User: The target is a protein containing a fimbrial-type adhesion domain, from Pseudomonas, and the binder is a nanobody. Where do they meet?

Target sequence: MIRKLMASAAVVALSTASLTAFAANAGPDTGEIRFNGKIVEKTCTVAVNGVVSPAIANVTLPEANASLLQLPGNTTGDTPFTISVKDCLTNSGQAQVVFYSSNSDGNYLRNIAATDPADNALLELTDNNGNPLDLIGGTSTGLTLTAGQGSAVYKVRYYAKAAVTPGAVESTATYVISYP

Starting nanobody: EVQLVESGGGVVQPGGSLRLSCAASGFTFSYYAMSWVRQAPGKGPEWVSSIDGFDDMTLYADSVKGRFTISRDNSKNTLYLQMNSLRPEDTALYYCARDNGNINSDVTLDHIDHSSQGTLVTVSS

The two are predicted to dock like this:
């Protein structure tokens, strides 16, 4: 009787899945780690079309006629937008701008409009000269800093994957700026 | 919540002046572009002027250039419209709006996500 009770207590401690599932994470080899750090003011004020980060900027393309977007690779509605920086600690040099999106379709932005989406419509990001940006490879474009400030112009346009149907178009991109 | 409250409307004779104010709360005012929009009796809304959040870059409708001046005071969360040389065709309901989009010449009212109720400006003898 006593040996069975002691064996049951030992077996319960060693043999049951619920005992092995106990807070084993809190064993005798645990310790405390202290993390210390400092948050300082950022080096620049950043804006897209005068909307200051972290506020979300919207870029609206003009309405486009679907008749211009009936063949793969057709584009229209080239719409400039400007990334601007000021109050940078780095007074001069080349900042690097890279775009990415969780809504990409290759190098294009997928249409994520929730209501009445246009079929086969994508968005394409370009530099100011209309050269496409590589959202997969992360094309880096320069932004020249002078006196702690600078700007760069980009464009967005409609892109036809196939014959586009009328409807809404919406997408998102994120930019990352690396300072010298 | 975003709140925009305008004031300064009234009746003025042609050639007169008014200054509109718009007090903003519930958001970081300095991050956003701000706009004035007007609606004349029996007409649709008409964009008047915008000012950005980055460096106070301004734009004006052709109908008000040289007569109206938009400004902002980020320390007071306040937008202003100084209207000089007022004409009878400036008679309208004026409201301020938060604008979060591109401020190029092709921009319409598409980027306004919040607006005030409006203050009436009447220009008449």
């Amino acid at each position: 009787m006593i040996r069975k009770l002691m064996a049951s207590a030992a077996v319960v401690a060693l043999s049951t899945a619920s005992l092995t599932a106990f807070a084993a994470n809190a064993g005798p080899d645990t310790g405390e780690i202290r993390f210390n750090g400092k948050i300082v003011e950022k080096t620049c004020t950043v804006a897209v079309n005068g909307v200051v980060s972290p506020a979300i900027a919207n870029v609206t393309l003009p309405e486009a006629n679907a008749s211009l977007l009936q063949l793969p690779g057709n584009t229209t509605g080239d719409t400039p937008f400007t990334i601007s920086v000021k109050d940078c600690l780095t007074n001069s040099g080349q900042a690097q701008v890279v775009f990415y999106s969780s809504n990409s379709d290759g190098n294009y932005l997928r249409n994520i409009a929730a209501t009445d989406p246009a079929d086969n419509a994508l968005l394409e990001l370009t530099d100011n000269n209309g050269n496409p940006l590589d959202l997969i490879g992360g094309t880096s474009t320069g932004l020249t800093l002078t006196a702690g400030q600078g700007s760069a112009v980009y464009k967005v346009r409609y892109y036809a994957k196939a014959a586009v149907t009328p409807g809404a178009v919406e997408s998102t991109a994120t930019y990352v700026i690396s300072y010298p | 919540e975003v709140q925009l409250v305008e004031s300064g409307g009234g009746v003025v004779q042609p050639g007169g002046s008014l200054r509109l104010s718009c007090a903003a709360s519930g958001f970081t005012f300095s991050y956003y572009a701000m706009s004035w929009v007007r609606q004349a009796p029996g007409k649709g809304p008409e964009w008047v002027s915008s000012i950005d959040g980055f460096d106070d870059m301004t734009l004006y409708a052709d109908s008000v250039k040289g007569r109206f001046t938009i400004s902002r005071d980020n320390s007071k969360n306040t937008l202003y419209l100084q209207m000089n040389s007022l004409r009878p065709e400036d008679t309208a309901l004026y409201y301020c709006a938060r604008d979060n989009g591109n401020i190029n010449s092709d921009v319409t009212l598409d980027h306004i996500d919040h607006s005030s109720q409006g203050t009436l400006v009447t220009v008449s003898s």

Expert: The site is mainly a long target loop and its neighbouring strands. Numbering each chain sequentially, binder Tyr31 and Tyr32 in CDR1, the first binding loop, lie against target Ala55. In CDR2, Phe54 rests on target Thr45, Ala47, Gly50 and Ser84 to Lys86, while CDR3 meets target Asn58 and Thr60. All structures and outcomes here are computed predictions, not measurements.

User: With Ala33Gly + Asp106Tyr in the binder, is binding tightened or loosened?

Expert: Tightened, by prediction, making this the running best. Position 33 has no steady contact either way, while Tyr106 brushes target Thr60, which aspartate did not. Binder Asn100 gains packing on target Asn58, though binder Asn102 loses its hydrogen bonds. Neither substitution can be credited alone.

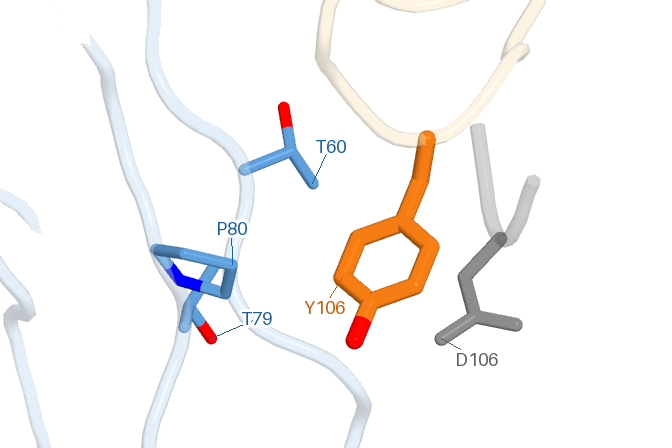
Asp106Tyr near target Thr60, Thr79 and Pro80, with the old side chain gray, the new orange and the target blue. Only one of the repeated predictions is pictured each time, with dashes for its possible hydrogen bonds; the text goes by what most predictions agree on, which may be fewer bonds.

User: Compare Ser30Phe + Asp52Tyr + Asn100Tyr with the running best: which binds more tightly?

Expert: The running best, by a wide predicted margin. The original residues touch target Val52, Gly50 and Asn58, respectively. With three aromatics no reliable pose emerges, perhaps through crowding.

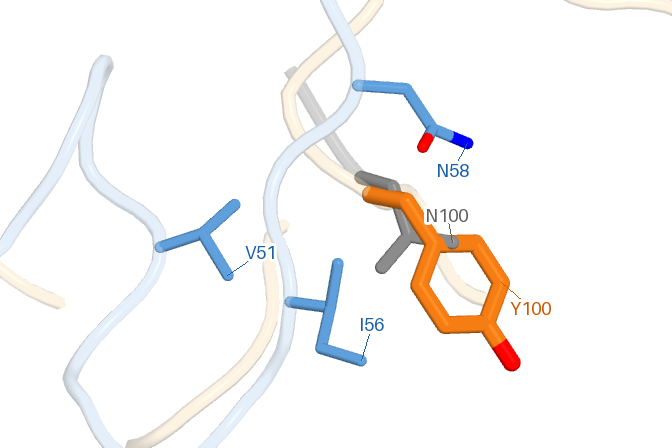
Asn100Tyr beside target Val51, Ile56 and Asn58.

User: Is Tyr31Gln + Asn104Ser predicted to be an improvement?

Expert: No, a step backward. Gln31 keeps the backbone hydrogen bond to target Val52 but loses tyrosine's packing on target Pro54 and Ala55. Closer contact between Ser104 and target Asn49 apparently cannot compensate.

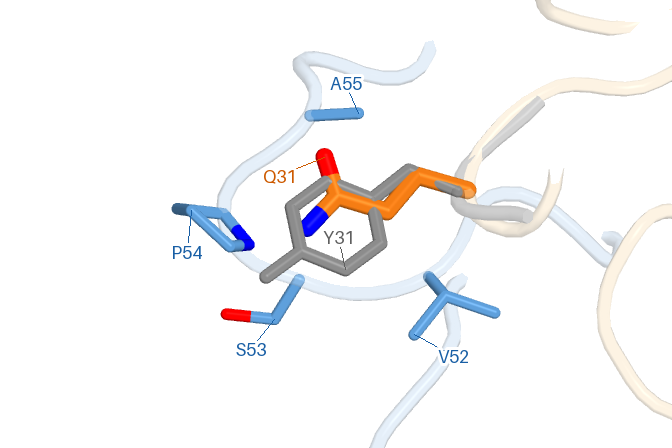
Tyr31Gln beside target Val52 to Ala55.

User: Determine whether binding rises after Ile103Thr + Asn104Gly + Ser105Pro.

Expert: Yes, predicted binding rises, and all three carry forward. Each old residue only grazes target Asn49, as Gly104 still does. Thr103 now hydrogen-bonds to that residue's backbone, and Pro105 settles against target Pro80. A small hydroxyl and a rigid ring plausibly suit this edge.

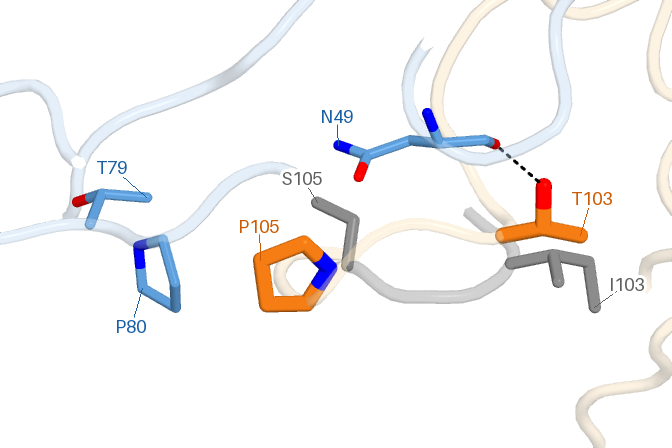
Ser105Pro and Ile103Thr with target Asn49, Thr79 and Pro80.

User: Does Asn100Gln + Thr103Phe tighten or loosen binding?

Expert: It is predicted to loosen it. Gln100 keeps the backbone pairing with target Asn58 but drops asparagine's additional hydrogen bond there. Phe103, lacking a hydroxyl, loses the bond to target Asn49, and the binder shifts position.

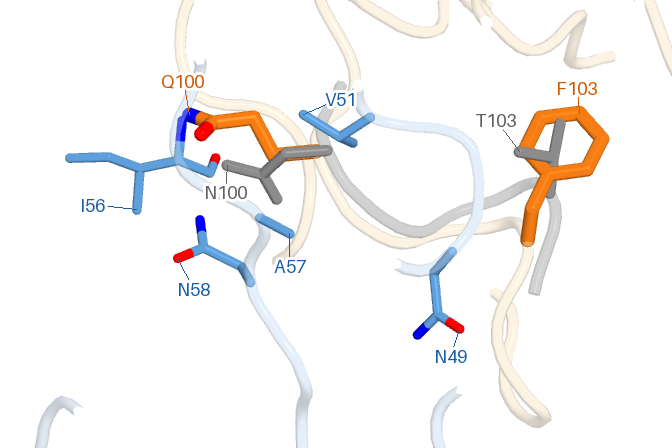
Asn100Gln and Thr103Phe near target Asn49 and Asn58, with the old binder overlaid on the new pose.

User: Which binds more tightly, Gly101Tyr + Gly104Ile or the running best?

Expert: The running best, by far, in the prediction. Gly101 skims target Val51 and Asn58, and Gly104 skims target Asn49. The variant cannot be placed reliably, suggesting that the loop needs glycine's small size or flexibility at one or both positions.

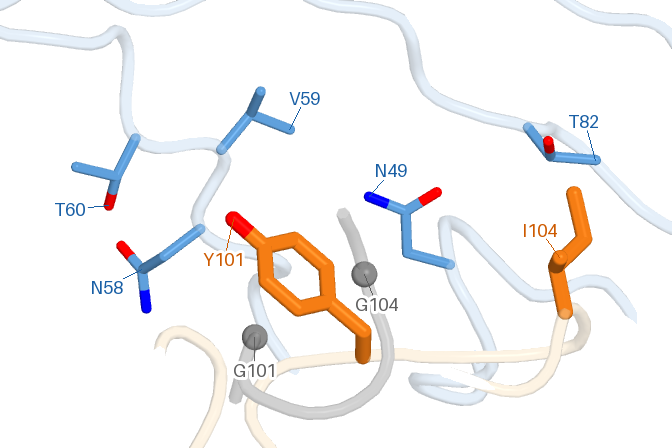
Gly101Tyr and Gly104Ile near target Asn49, Asn58 and Thr60.

User: Is Tyr31Leu + Tyr106Ile expected to improve on the running best?

Expert: No, it is roughly equal, so both tyrosines stay. Leu31 preserves the contacts with target Val52 and Pro54 and adds Ala55. Ile106 still meets target Thr60, though binder Thr108 no longer does. Nonpolar bulk may be enough at both positions.

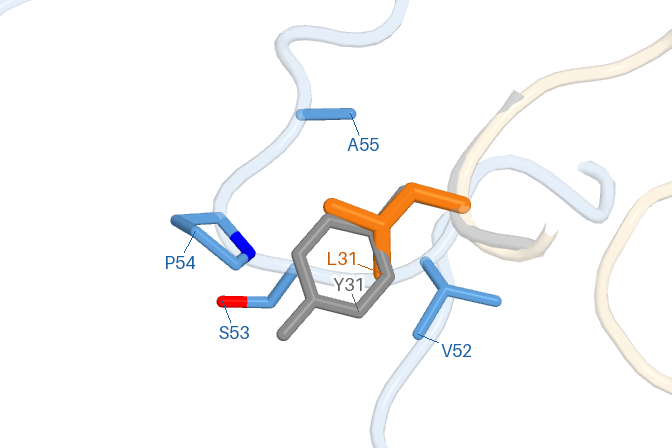
Tyr31Leu beside target Val52 to Ala55.

User: Does binding rise after Gly104Glu + Tyr106His?

Expert: No, modelled binding falls. The old residues touch target Asn49 and Thr60, whereas neither replacement holds a steady contact. Hydrogen bonds from binder Asn100 to target Asn58 and binder Thr103 to target Asn49 also go, suggesting a disturbed loop.

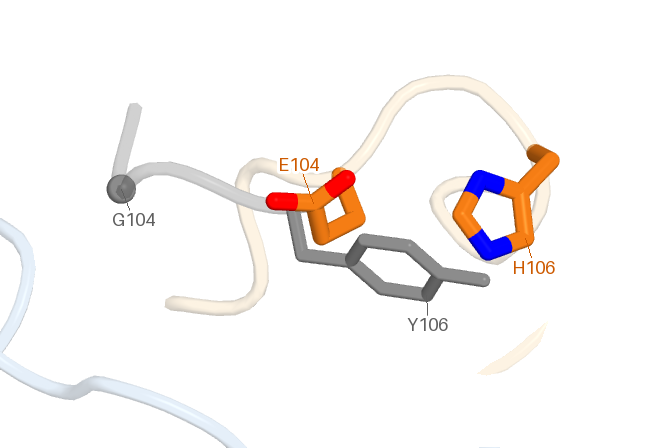
Tyr106His and Gly104Glu, with the old binder overlaid on the new pose.

User: With Gly33Ala + Asn100Arg, is binding tightened or loosened?

Expert: Tightened, by the look of the prediction, and this becomes the running best. Arg100 keeps the backbone pairing and packing with target Asn58, trading asparagine's other bond there for one to the backbone of target Ile56. Its long reach may help, but the restored Ala33 also gains a light touch on target Val51.

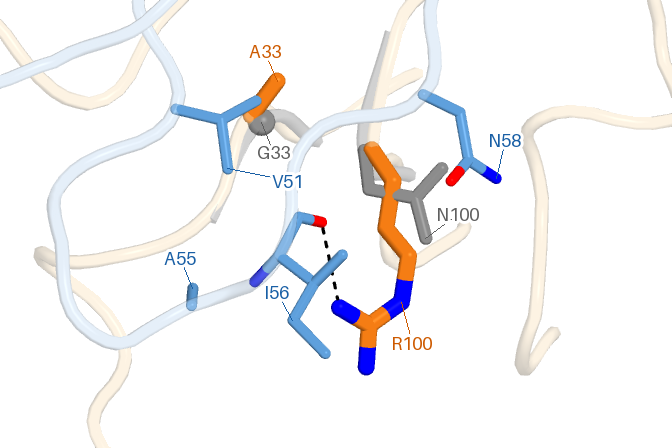
Asn100Arg and Gly33Ala with target Val51, Ile56 and Asn58.

User: Compare Arg100Tyr + Tyr106Gly with the running best: which binds more tightly?

Expert: The running best is predicted to be far tighter. Tyr100 loses the bond to target Ile56, and Gly106 gives up packing on target Thr60 and Pro62. Binder Thr103, Pro105 and Thr108 lose contacts too, so the effect seems to spread along CDR3.

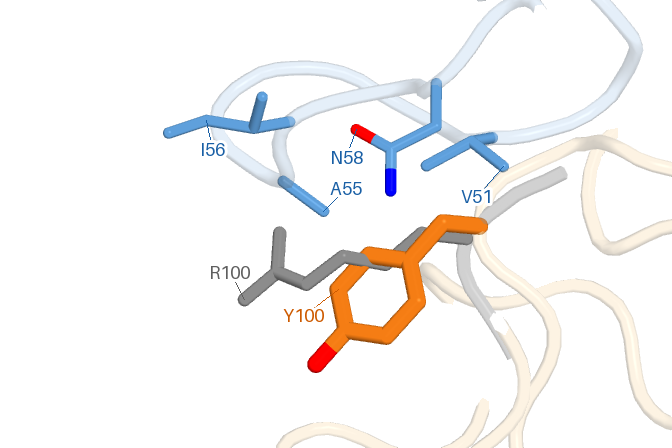
Arg100Tyr beside target Ala55, Ile56 and Asn58.

User: Is Asp52Ala + Thr103Phe + Gly104Ser a predicted improvement?

Expert: No, a large step backward. Ala52 still rests on target Gly50, and Ser104 makes only glancing contacts. Phe103 replaces the hydrogen bond to target Asn49 with packing. That may contribute, but the contacts do not fully explain so large a drop.

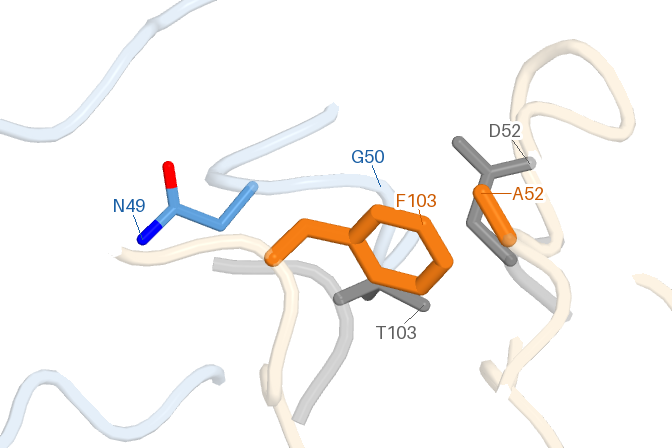
Thr103Phe and Asp52Ala with target Asn49 and Gly50.

User: Determine whether binding rises after Phe54Met + Thr108Arg.

Expert: No, predicted binding falls sharply. Phe54 normally spreads across the target's strands and Thr108 lies against target Thr60, but the variant has no dependable pose. Flexible methionine may replace a flat ring poorly, or arginine may be too large.

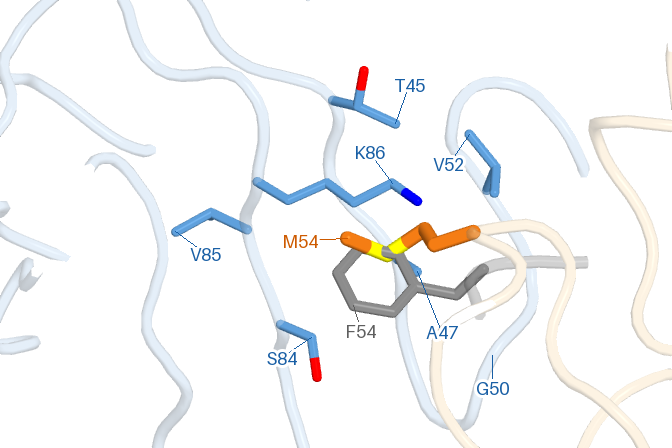
Phe54Met among target Thr45, Ala47, Gly50 and Ser84 to Lys86.

User: Does Tyr31Asn + Phe54Ile tighten or loosen binding?

Expert: It loosens it greatly, as modelled. The rings covering target Pro54 and the strand patch are both gone, and the binder's placement becomes uncertain. Lost nonpolar surface is a plausible cause.

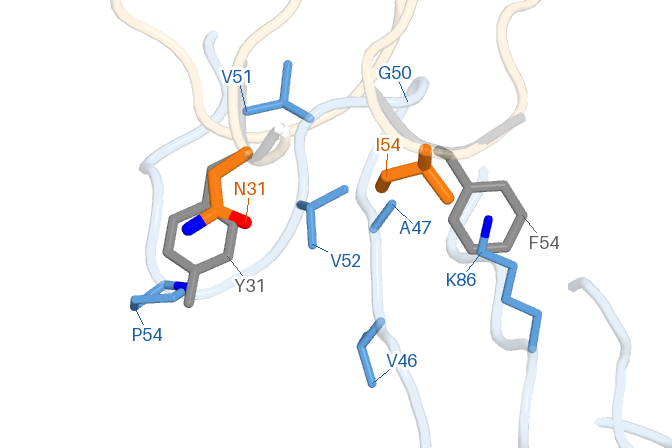
Phe54Ile and Tyr31Asn near target Ala47, Pro54 and Lys86, overlaid on the earlier design's pose.

User: Which binds more tightly, Asp52Gln + Arg100Tyr or the running best?

Expert: Predictions strongly favor the running best. There, Asp52 meets target Gly50 and Arg100 bonds to target Ile56 and Asn58. The variant's pose is too uncertain to show which contacts fail.

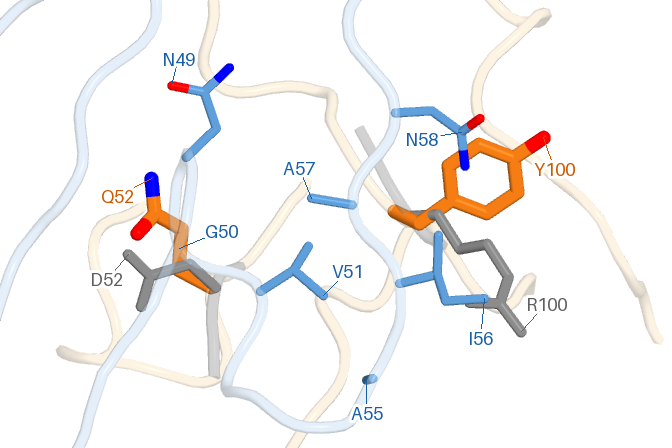
Arg100Tyr and Asp52Gln near target Gly50, Ile56 and Asn58.

User: Is Phe54Lys + Arg100Gln + Tyr106Glu expected to be an improvement?

Expert: No, it is far worse, with no trustworthy pose. Charged side chains replace the rings lying on the target's strands and on its Thr60 and Pro62, where burying charge is probably costly. Gln100 may also fall short of target Ile56.

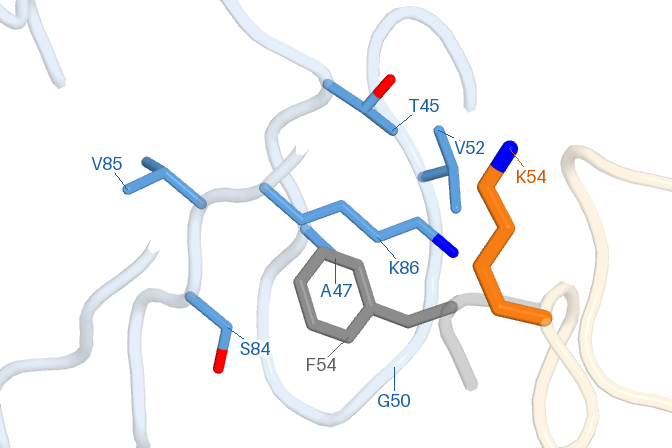
Phe54Lys near target Ala47, Val85 and Lys86, overlaid on the earlier design's pose.

User: Does binding rise after Arg100Tyr + Tyr106Ile + His111Arg?

Expert: No, computed binding falls steeply. Tyr100 loses the bond to target Ile56, and Ile106 keeps target Thr60 but not Pro62. Arg111 only grazes target Asn58, without histidine's bond to target Thr60. Every trial containing Tyr100 fares badly, though none isolates it.

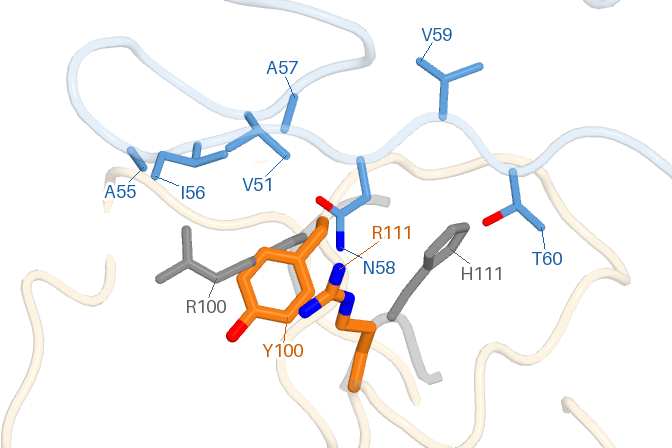
Arg100Tyr and His111Arg with target Ile56, Asn58 and Thr60.

User: With Pro105Met + His111Gln, is binding tightened or loosened?

Expert: Loosened, the prediction suggests. Met105 still meets target Pro80, and Gln111 keeps histidine's contacts while adding a bond to the backbone of target Asn58. However, binder Thr103 loses its bond to target Asn49, and binder Thr108 leaves target Thr60. Proline may help hold the loop in shape.

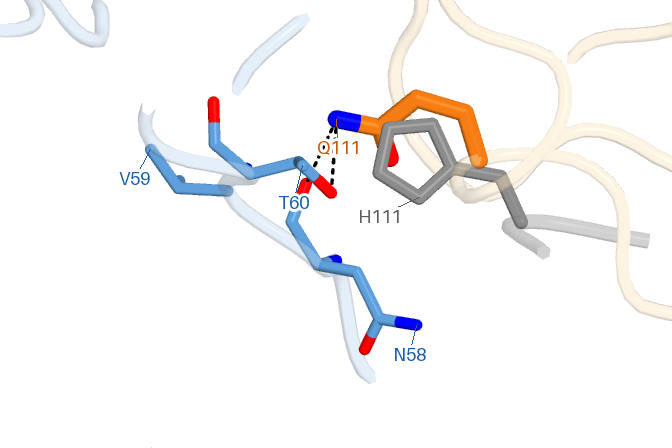
His111Gln beside target Asn58, Val59 and Thr60.

User: Compare Tyr31Met + His111Gln with the running best: which binds more tightly?

Expert: The running best, by a large predicted margin. Met31 retains tyrosine's contacts and adds target Ala55. Gln111 again bonds to target Asn58 but here misses Thr60, and binder Phe54 loses its backbone pairing with target Gly50. These lost bonds may explain part of the drop.

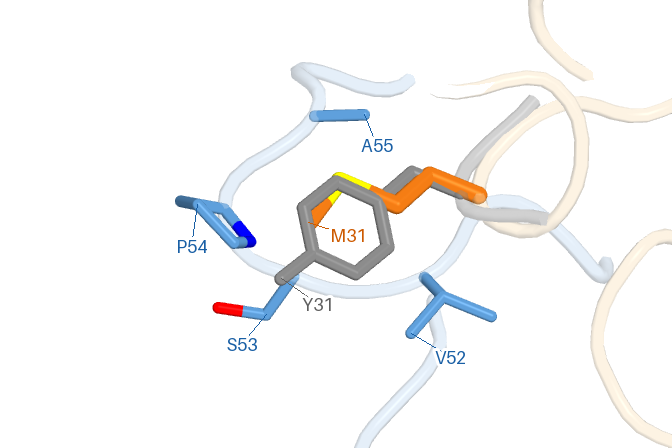
Tyr31Met beside target Val52 to Ala55.

User: Which design is best overall?

Expert: The one carrying Asn100Arg + Ile103Thr + Asn104Gly + Ser105Pro + Asp106Tyr, with position 33 back to alanine. It is predicted to bind far better than the start, with a confidently modelled interface.

Final nanobody: EVQLVESGGGVVQPGGSLRLSCAASGFTFSYYAMSWVRQAPGKGPEWVSSIDGFDDMTLYADSVKGRFTISRDNSKNTLYLQMNSLRPEDTALYYCARDRGNTGPYVTLDHIDHSSQGTLVTVSS

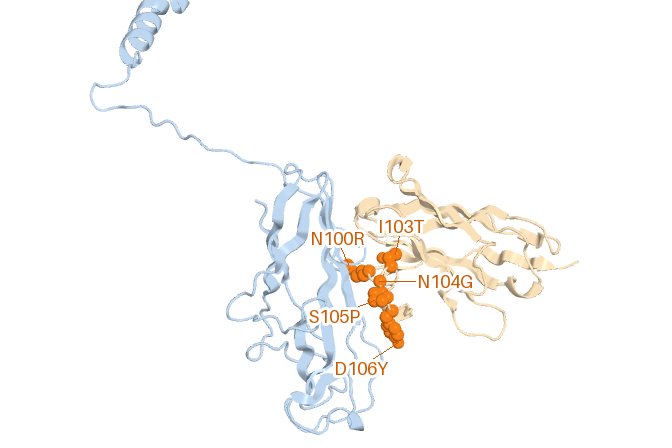
The final complex, with the target pale blue, the binder pale orange and side chains that differ from the start as orange spheres.

User: What does this target want from a binder?

Expert: The predictions favor backbone pairing with its loop: binder 31 with target Val52, binder 53 and 54 with target Gly50, and binder 100 with target Asn58.

Among side chains, they favor phenylalanine at 54 against the strands, and nonpolar bulk at 31 and 106, where tyrosines work and leucine with isoleucine looks comparable. In CDR3 they prefer long Arg100 reaching target Ile56, small polar Thr103 bonding to target Asn49, Pro105 against target Pro80, and Thr108 and His111 at target Thr60.

They argue for keeping binder Asp52, and against bulk at 101 and 104, aromatics at 100 and 103, and charge at 54 and 106. Since substitutions always come in groups, each single-position preference remains an inference.